Designing a minibinder against a bacterial DUF3467 domain-containing protein

A phenylalanine in a loop, with a proline beside it, is the landmark of this site on a bacterial DUF3467 domain-containing protein. The binder is a helical miniprotein of 63 residues. All interfaces here are computer models, and the effects on binding are predicted from them rather than measured.

Target sequence: MNGNMTNQPDSESKQQPLQINIQLDPDTAQGIYSNIAVINHSPSEFILDFTRLFPGMQSAKVHARIVMTPQHAKMLAKALEQNIAKYESDNGAIKVDEASHSEQMGFHIARNLQQK

Starting binder sequence: SKVDYRGLSEEEFFDVLNELFQDFARAKLRGDPKAKELREEMLRLYRQAGKEEAAEEFEEETQ

At the start, the binder's first helix lies across target Tyr33, Arg52, Phe54 and Met57, while its second and third helices meet target Pro55. Each trial mutates the best design so far.

1. Tyrosines go in place of Phe13 and Phe21 on the first helix, and computed binding goes down. Originally, Phe13 rests on target Met57, and Phe21 sits against target Tyr33, Arg52 and Phe54. The variant has no reliably modelled position on the target. Burying a hydroxyl without a partner may be costly, but either mutation could be responsible.

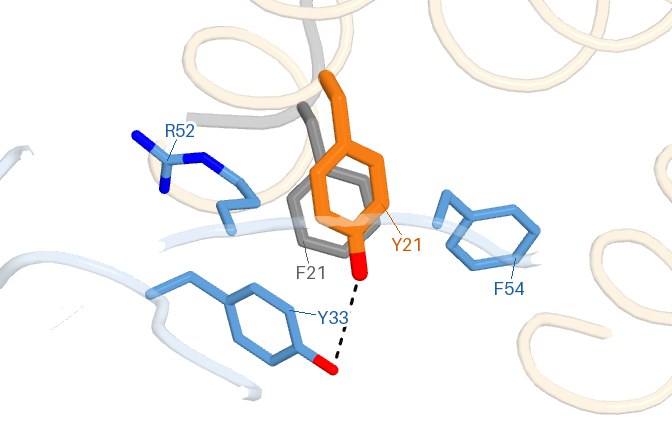
Tyrosine (orange) in place of binder Phe21 (gray), with target Tyr33, Arg52 and Phe54 (blue). Throughout, dashed lines are the polar contacts of just the one model drawn; only those that persist from model to model count as bonds in the text.

2. With phenylalanine in place of Tyr46 on the second helix, the design comes out behind in the prediction. The tyrosine hydrogen-bonds to the backbone of target Pro55. Phenylalanine keeps the ring and lacks only the hydroxyl, so that bond probably matters, although the variant's placement is too uncertain to confirm it.

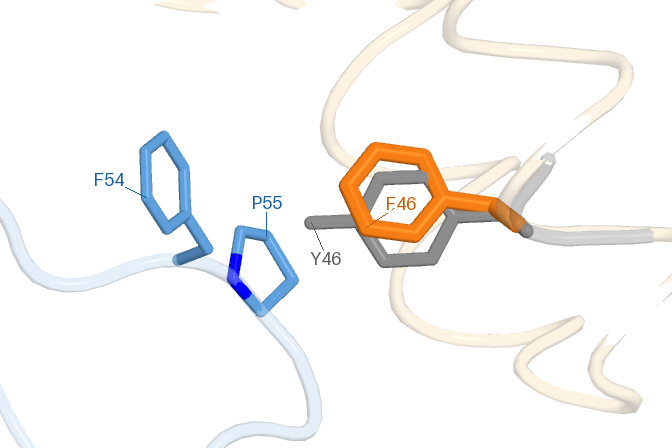
Phenylalanine in place of binder Tyr46, overlaid on the earlier pose, with target Phe54 and Pro55.

3. Tyrosine in place of Phe14 and asparagine in place of Phe21, both on the first helix, send computed binding down. Phe14 lies against target Met57, Ala60 and Lys61, while Phe21 touches the target's aromatic rings. A small, polar asparagine would plausibly cover those rings poorly, but no dependable pose emerges and the two effects cannot be separated.

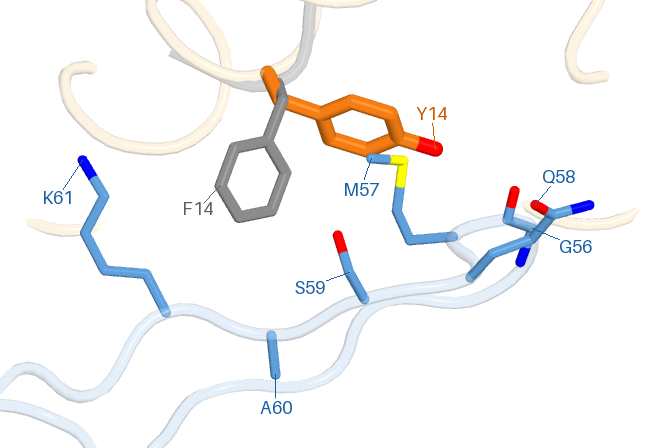
Tyrosine in place of binder Phe14, overlaid on the earlier pose, with target Gly56 through Lys61.

4. This trial puts phenylalanine in place of Gln22 on the first helix and tyrosine in place of Glu57 on the third. Computed binding goes down. Gln22 hydrogen-bonds to target Arg52 and the backbone of target Gly31, and Glu57 leans on target Pro55. The new contacts are uncertain, but a phenyl ring cannot make glutamine's bonds, which may account for part of the loss.

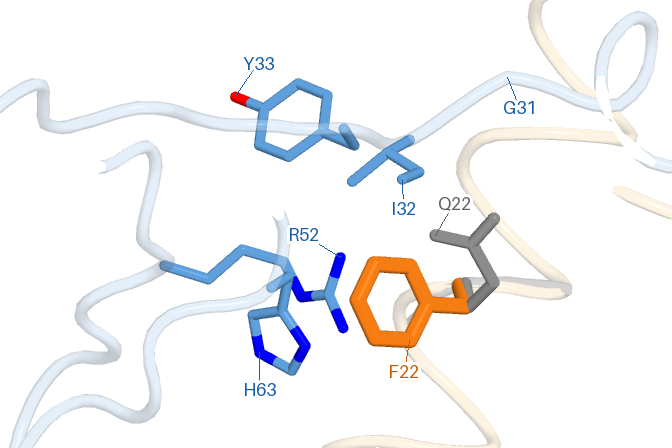
Phenylalanine in place of binder Gln22, overlaid on the earlier pose, with target Gly31, Ile32, Tyr33, Arg52 and His63.

5. Arginine in place of Leu17 on the first helix, with leucine in place of Ala54 on the third, comes out behind in the prediction. Leu17 contacts target Phe54, and binder Ala54 contacts target Pro55. A charge in a nonpolar patch or crowding at the proline could each hurt, and no trustworthy pose distinguishes them.

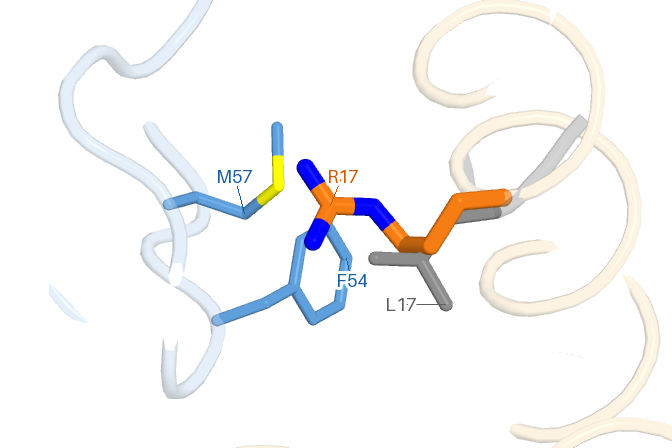
Arginine in place of binder Leu17, overlaid on the earlier pose, with target Phe54 and Met57.

6. Lysine goes in place of Arg26 on the first helix, and computed binding falls. The arginine lies along target Gln30 and hydrogen-bonds to it, whereas the lysine variant cannot be placed with confidence. Since the charge is unchanged, arginine's reach or its flat hydrogen-bonding group may be what counts. The starting binder remains the best design so far.

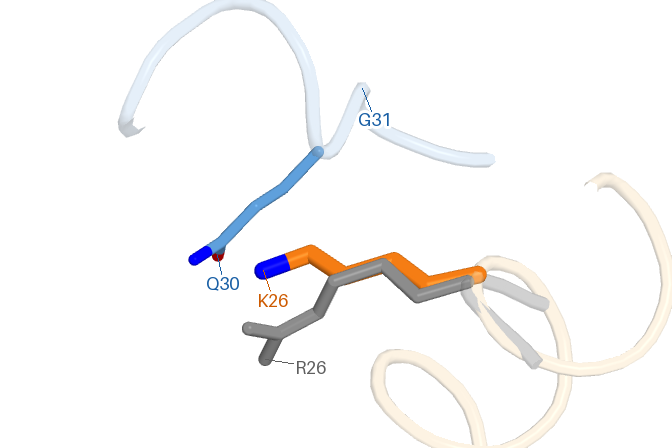
Lysine in place of binder Arg26, overlaid on the earlier pose, with target Gln30 and Gly31.

7. With glutamate in place of Phe14, computed binding goes up. The ring's contacts with target Ala60 and Lys61 disappear, but glutamate still touches target Met57 and adds hydrogen bonds to target Ser59 and the backbone of target Gln58. Binder Asp15 gains a salt bridge to target Lys61, while binder Phe13 leaves target Met57. This loop appears to prefer a hydrogen-bond acceptor to packing alone. Glu14 is carried forward.

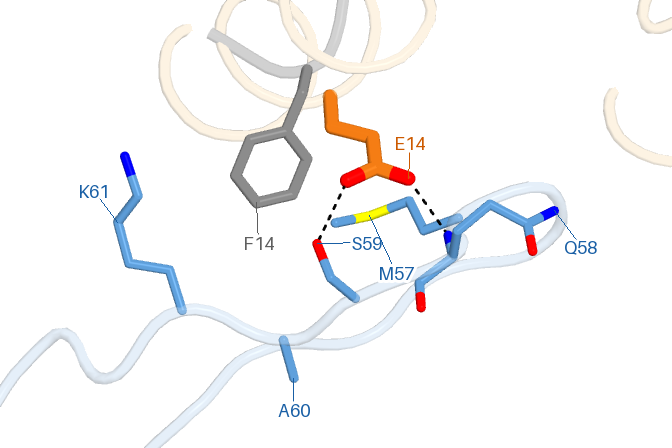
Glutamate in place of binder Phe14, with target Met57 through Lys61.

8. Lysine in place of Phe58 on the third helix comes out far behind in the prediction. The phenylalanine sits against target Pro55, and aromatic faces pair well with proline rings. The variant yields no credible pose, but a flexible, charged chain probably suits this nonpolar spot badly.

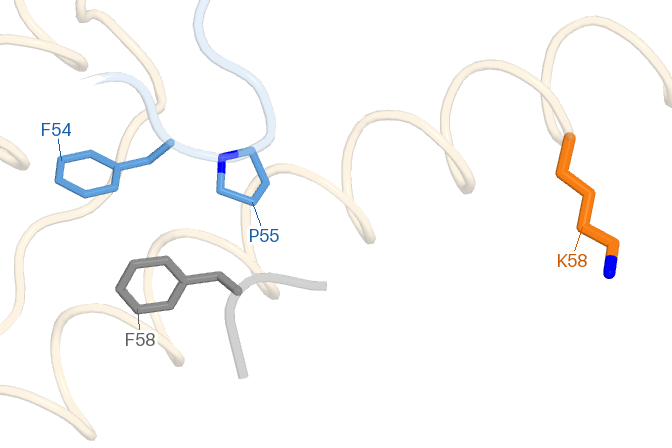
Lysine in place of binder Phe58, overlaid on the earlier pose, with target Phe54 and Pro55.

9. When leucine stands in place of Phe21, computed binding goes down. Leucine keeps the contacts with target Tyr33 and Phe54 and also reaches target Arg52. However, binder Leu17 loses target Phe54, and binder Phe58 loses target Pro55. The larger, flat ring may help seat the surrounding nonpolar side chains.

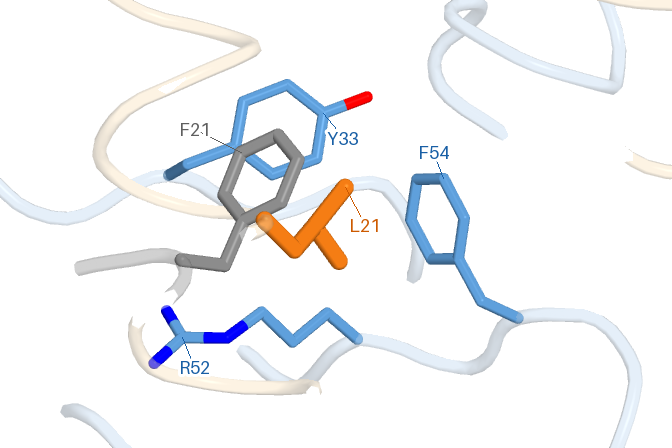
Leucine in place of binder Phe21, with target Tyr33, Arg52 and Phe54.

10. Tryptophan in place of Glu14 leaves the design behind in the prediction. The indole spreads over target Phe54, Gly56 and Met57, but the hydrogen bonds to target Gln58 and Ser59 are gone. Broader packing, even with a new salt bridge from binder Glu11 to target Lys61, apparently does not repay their loss.

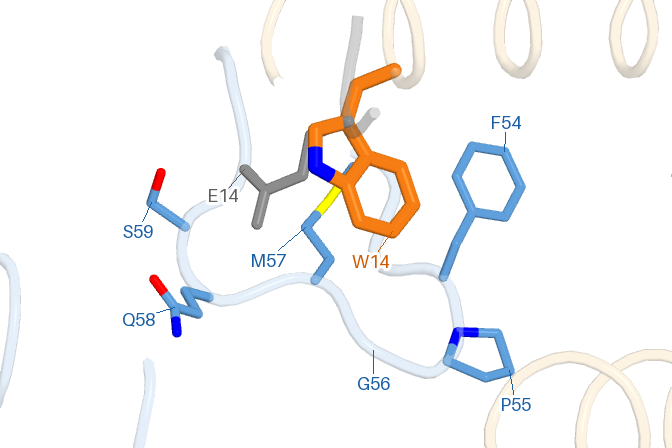
Tryptophan in place of binder Glu14, with target Phe54 through Ser59.

11. The third helix takes leucine in place of Glu57 and methionine in place of Glu61, and computed binding goes up. Both glutamates lie against target Pro55. Leu57 keeps that contact, while Met61 settles on target Phe54. Nonpolar chains probably cover these rings at less cost than carboxylates, which must shed water to do so. Neither mutation can be credited alone, and both are carried forward.

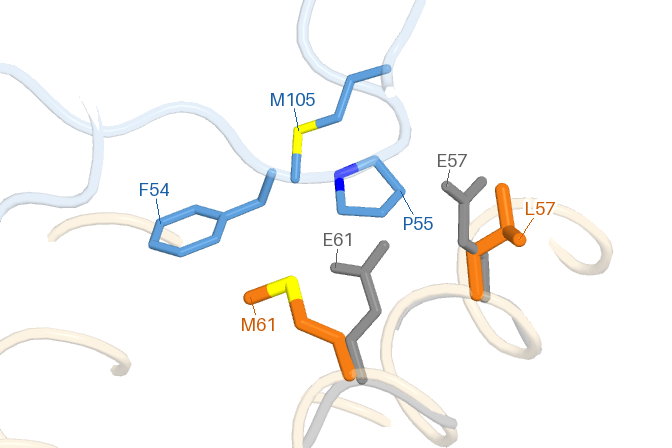
Methionine in place of binder Glu61 and leucine in place of binder Glu57, with target Phe54, Pro55 and Met105.

12. With isoleucine in place of Leu43 on the second helix, computed binding stays about level. Neither side chain makes lasting contact with the target, which fits the neutral result of exchanging such similar residues. The best design so far keeps Leu43.

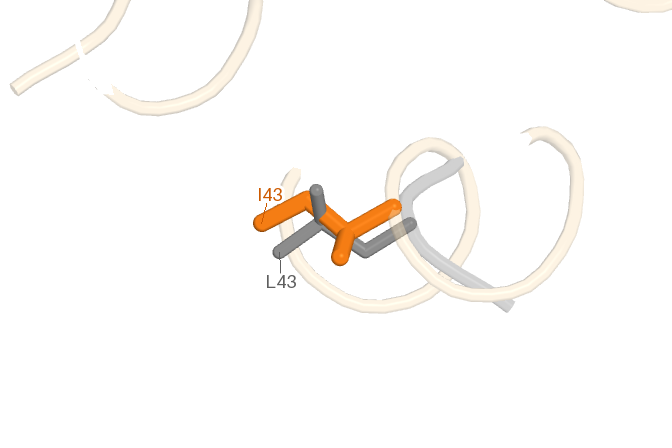
Isoleucine in place of binder Leu43, with no target residue near enough to draw.

13. Serine in place of Asn18 on the first helix comes out ahead in the prediction. Like asparagine, serine hydrogen-bonds to target Arg52 and His63, and its backbone now bonds to that arginine too. Binder Gln22 gains packing against target Ile32 and Arg52, and binder Arg26 gains a bond to the backbone of target Gln30. The shorter side chain may let the helix sit closer. Ser18 is carried forward.

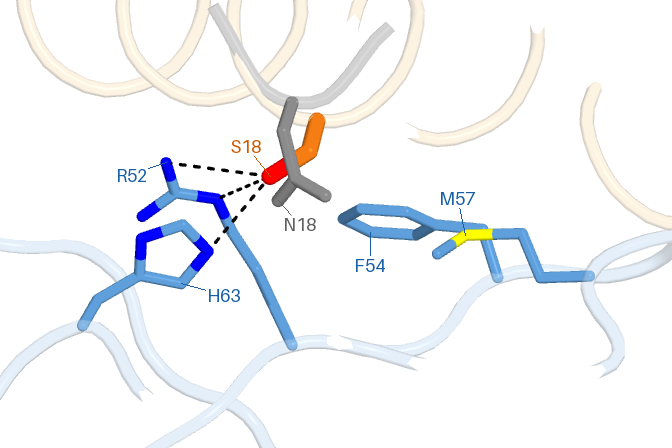
Serine in place of binder Asn18, with target Arg52, Phe54, Met57 and His63.

14. Methionine goes in place of Ala25 on the first helix and isoleucine in place of Tyr46, and computed binding goes down. Met25 touches target Tyr33, as alanine does. Ile46 meets target Phe54 but gives up tyrosine's packing and hydrogen bond at target Pro55, and binder Glu14 loses its bonds to target Gln58 and Ser59. A looser hold on this loop is a likely cause, though this trial alone cannot assign it to one mutation.

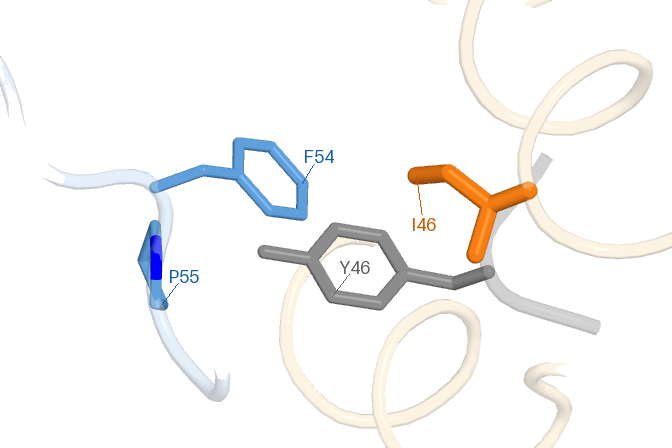
Isoleucine in place of binder Tyr46, with target Phe54 and Pro55.

15. Isoleucine in place of Tyr46, now alone, sends computed binding sharply down. Again the side chain trades target Pro55 for Phe54. The binder shifts on the target, and its Glu14 loses target Met57 and the backbone bonds to target Gln58 and Ser59. Tyr46 thus seems to hold the binder in register. Met25 may have softened the loss in the previous trial, but its effect alongside Tyr46 is unknown.

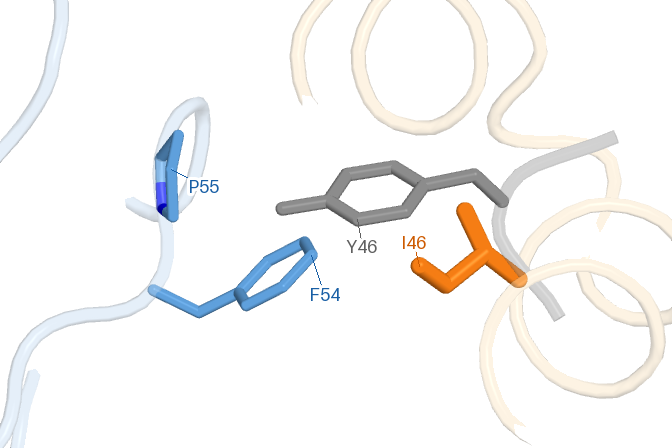
Isoleucine in place of binder Tyr46, beside target Phe54 and Pro55.

16. With aspartate in place of Glu11 and tyrosine in place of Glu14 on the first helix, the design comes out far behind in the prediction. Glu11 only grazes target Lys61, and Asp11 has no persistent partner. Tyr14 keeps target Met57 but lacks glutamate's hydrogen bonds, and binder Arg26 loses bonds to target Gln30 and Gly31. The contacts point toward position 14, though the mutations are not separated.

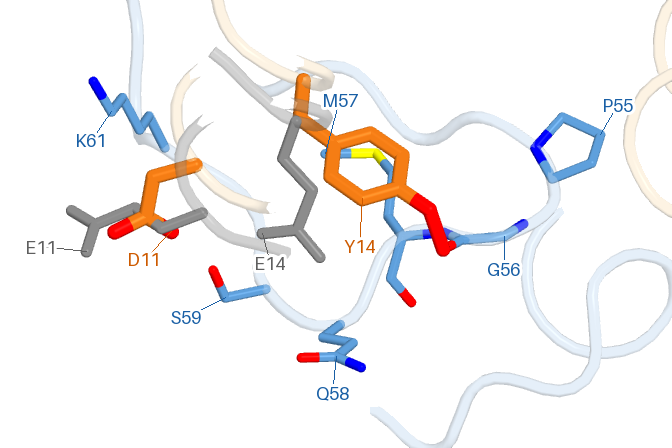
Tyrosine in place of binder Glu14 and aspartate in place of binder Glu11, with target Pro55 through Ser59 and Lys61.

17. Phenylalanine in place of Glu14 restores the starting residue, and computed binding drops steeply. The ring rests on target Phe54, Gly56 and Met57 but cannot hydrogen-bond to target Gln58 or Ser59. Binder Leu17 also loses target Met57, and binder Arg26 loses a bond to target Gln30. Every aromatic tried here trails glutamate, which suggests that the polar bonds outweigh ring packing.

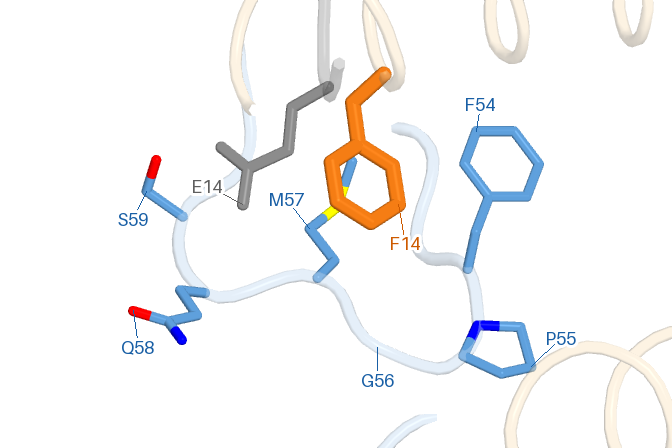
Phenylalanine in place of binder Glu14, with target Phe54 through Ser59.

18. Isoleucines in place of Phe21 and Tyr46 put the design far behind in the prediction. Ile21 retains target Tyr33 and Phe54 and adds target Arg52, but binder Leu17 loses target Phe54. Ile46 leaves target Pro55 and finds no stable contact. New contacts from binder Phe13 and Lys51 to target Gly56 seem not to compensate. Ile46 alone already causes a large loss, so the share due to Ile21 is unclear.

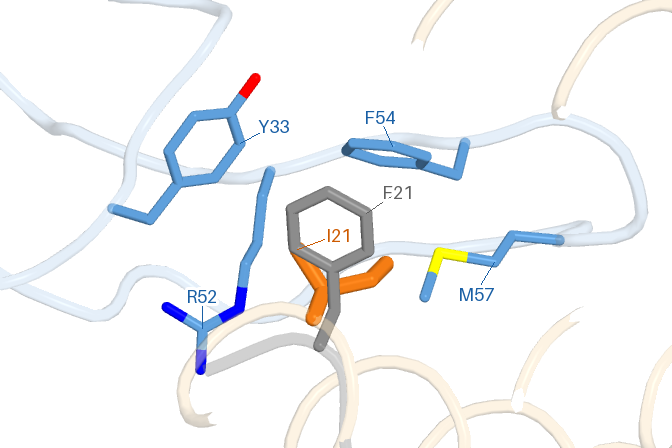
Isoleucine in place of binder Phe21, with target Tyr33, Arg52, Phe54 and Met57.

The best design overall comes from trial 13 and is far ahead of the start in the prediction. It carries glutamate in place of Phe14, serine in place of Asn18, leucine in place of Glu57 and methionine in place of Glu61.

Final binder sequence: SKVDYRGLSEEEFEDVLSELFQDFARAKLRGDPKAKELREEMLRLYRQAGKEEAAELFEEMTQ

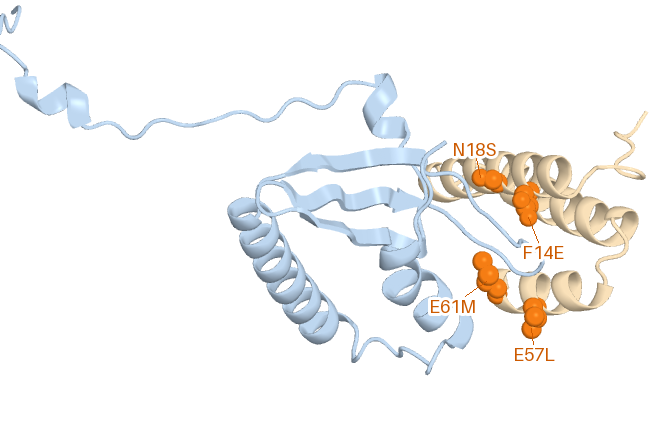
The final complex, with the target pale blue, the binder pale orange and the side chains that differ from the start as orange spheres.

The predictions favor a nonpolar cover over target Phe54 and Pro55. In the final binder, Leu17, Phe21, Phe58 and Met61 surround the phenylalanine, while Ala54 and Leu57 meet the proline, although the gain at positions 57 and 61 is known only for the pair. Binder position 21 does best with phenylalanine, which also reaches target Tyr33. Position 46 does best with tyrosine, whose hydroxyl can bond to the proline's backbone.

Around that cover, the predictions favor well-placed polar groups on the binder's first helix. Glutamate at 14 engages target Gln58 and Ser59, and a small serine at 18 bonds to target Arg52 and His63. Binder Gln22 and Arg26 bond to the target backbone between Gln30 and Tyr33, while binder Asp15 and Glu19 form salt bridges with target Lys61 and Arg52, respectively. The binder choices to avoid, on the computed evidence, are aromatic rings at 14, leucine at 21, lysine at 26 or 58, and phenylalanine or isoleucine at 46.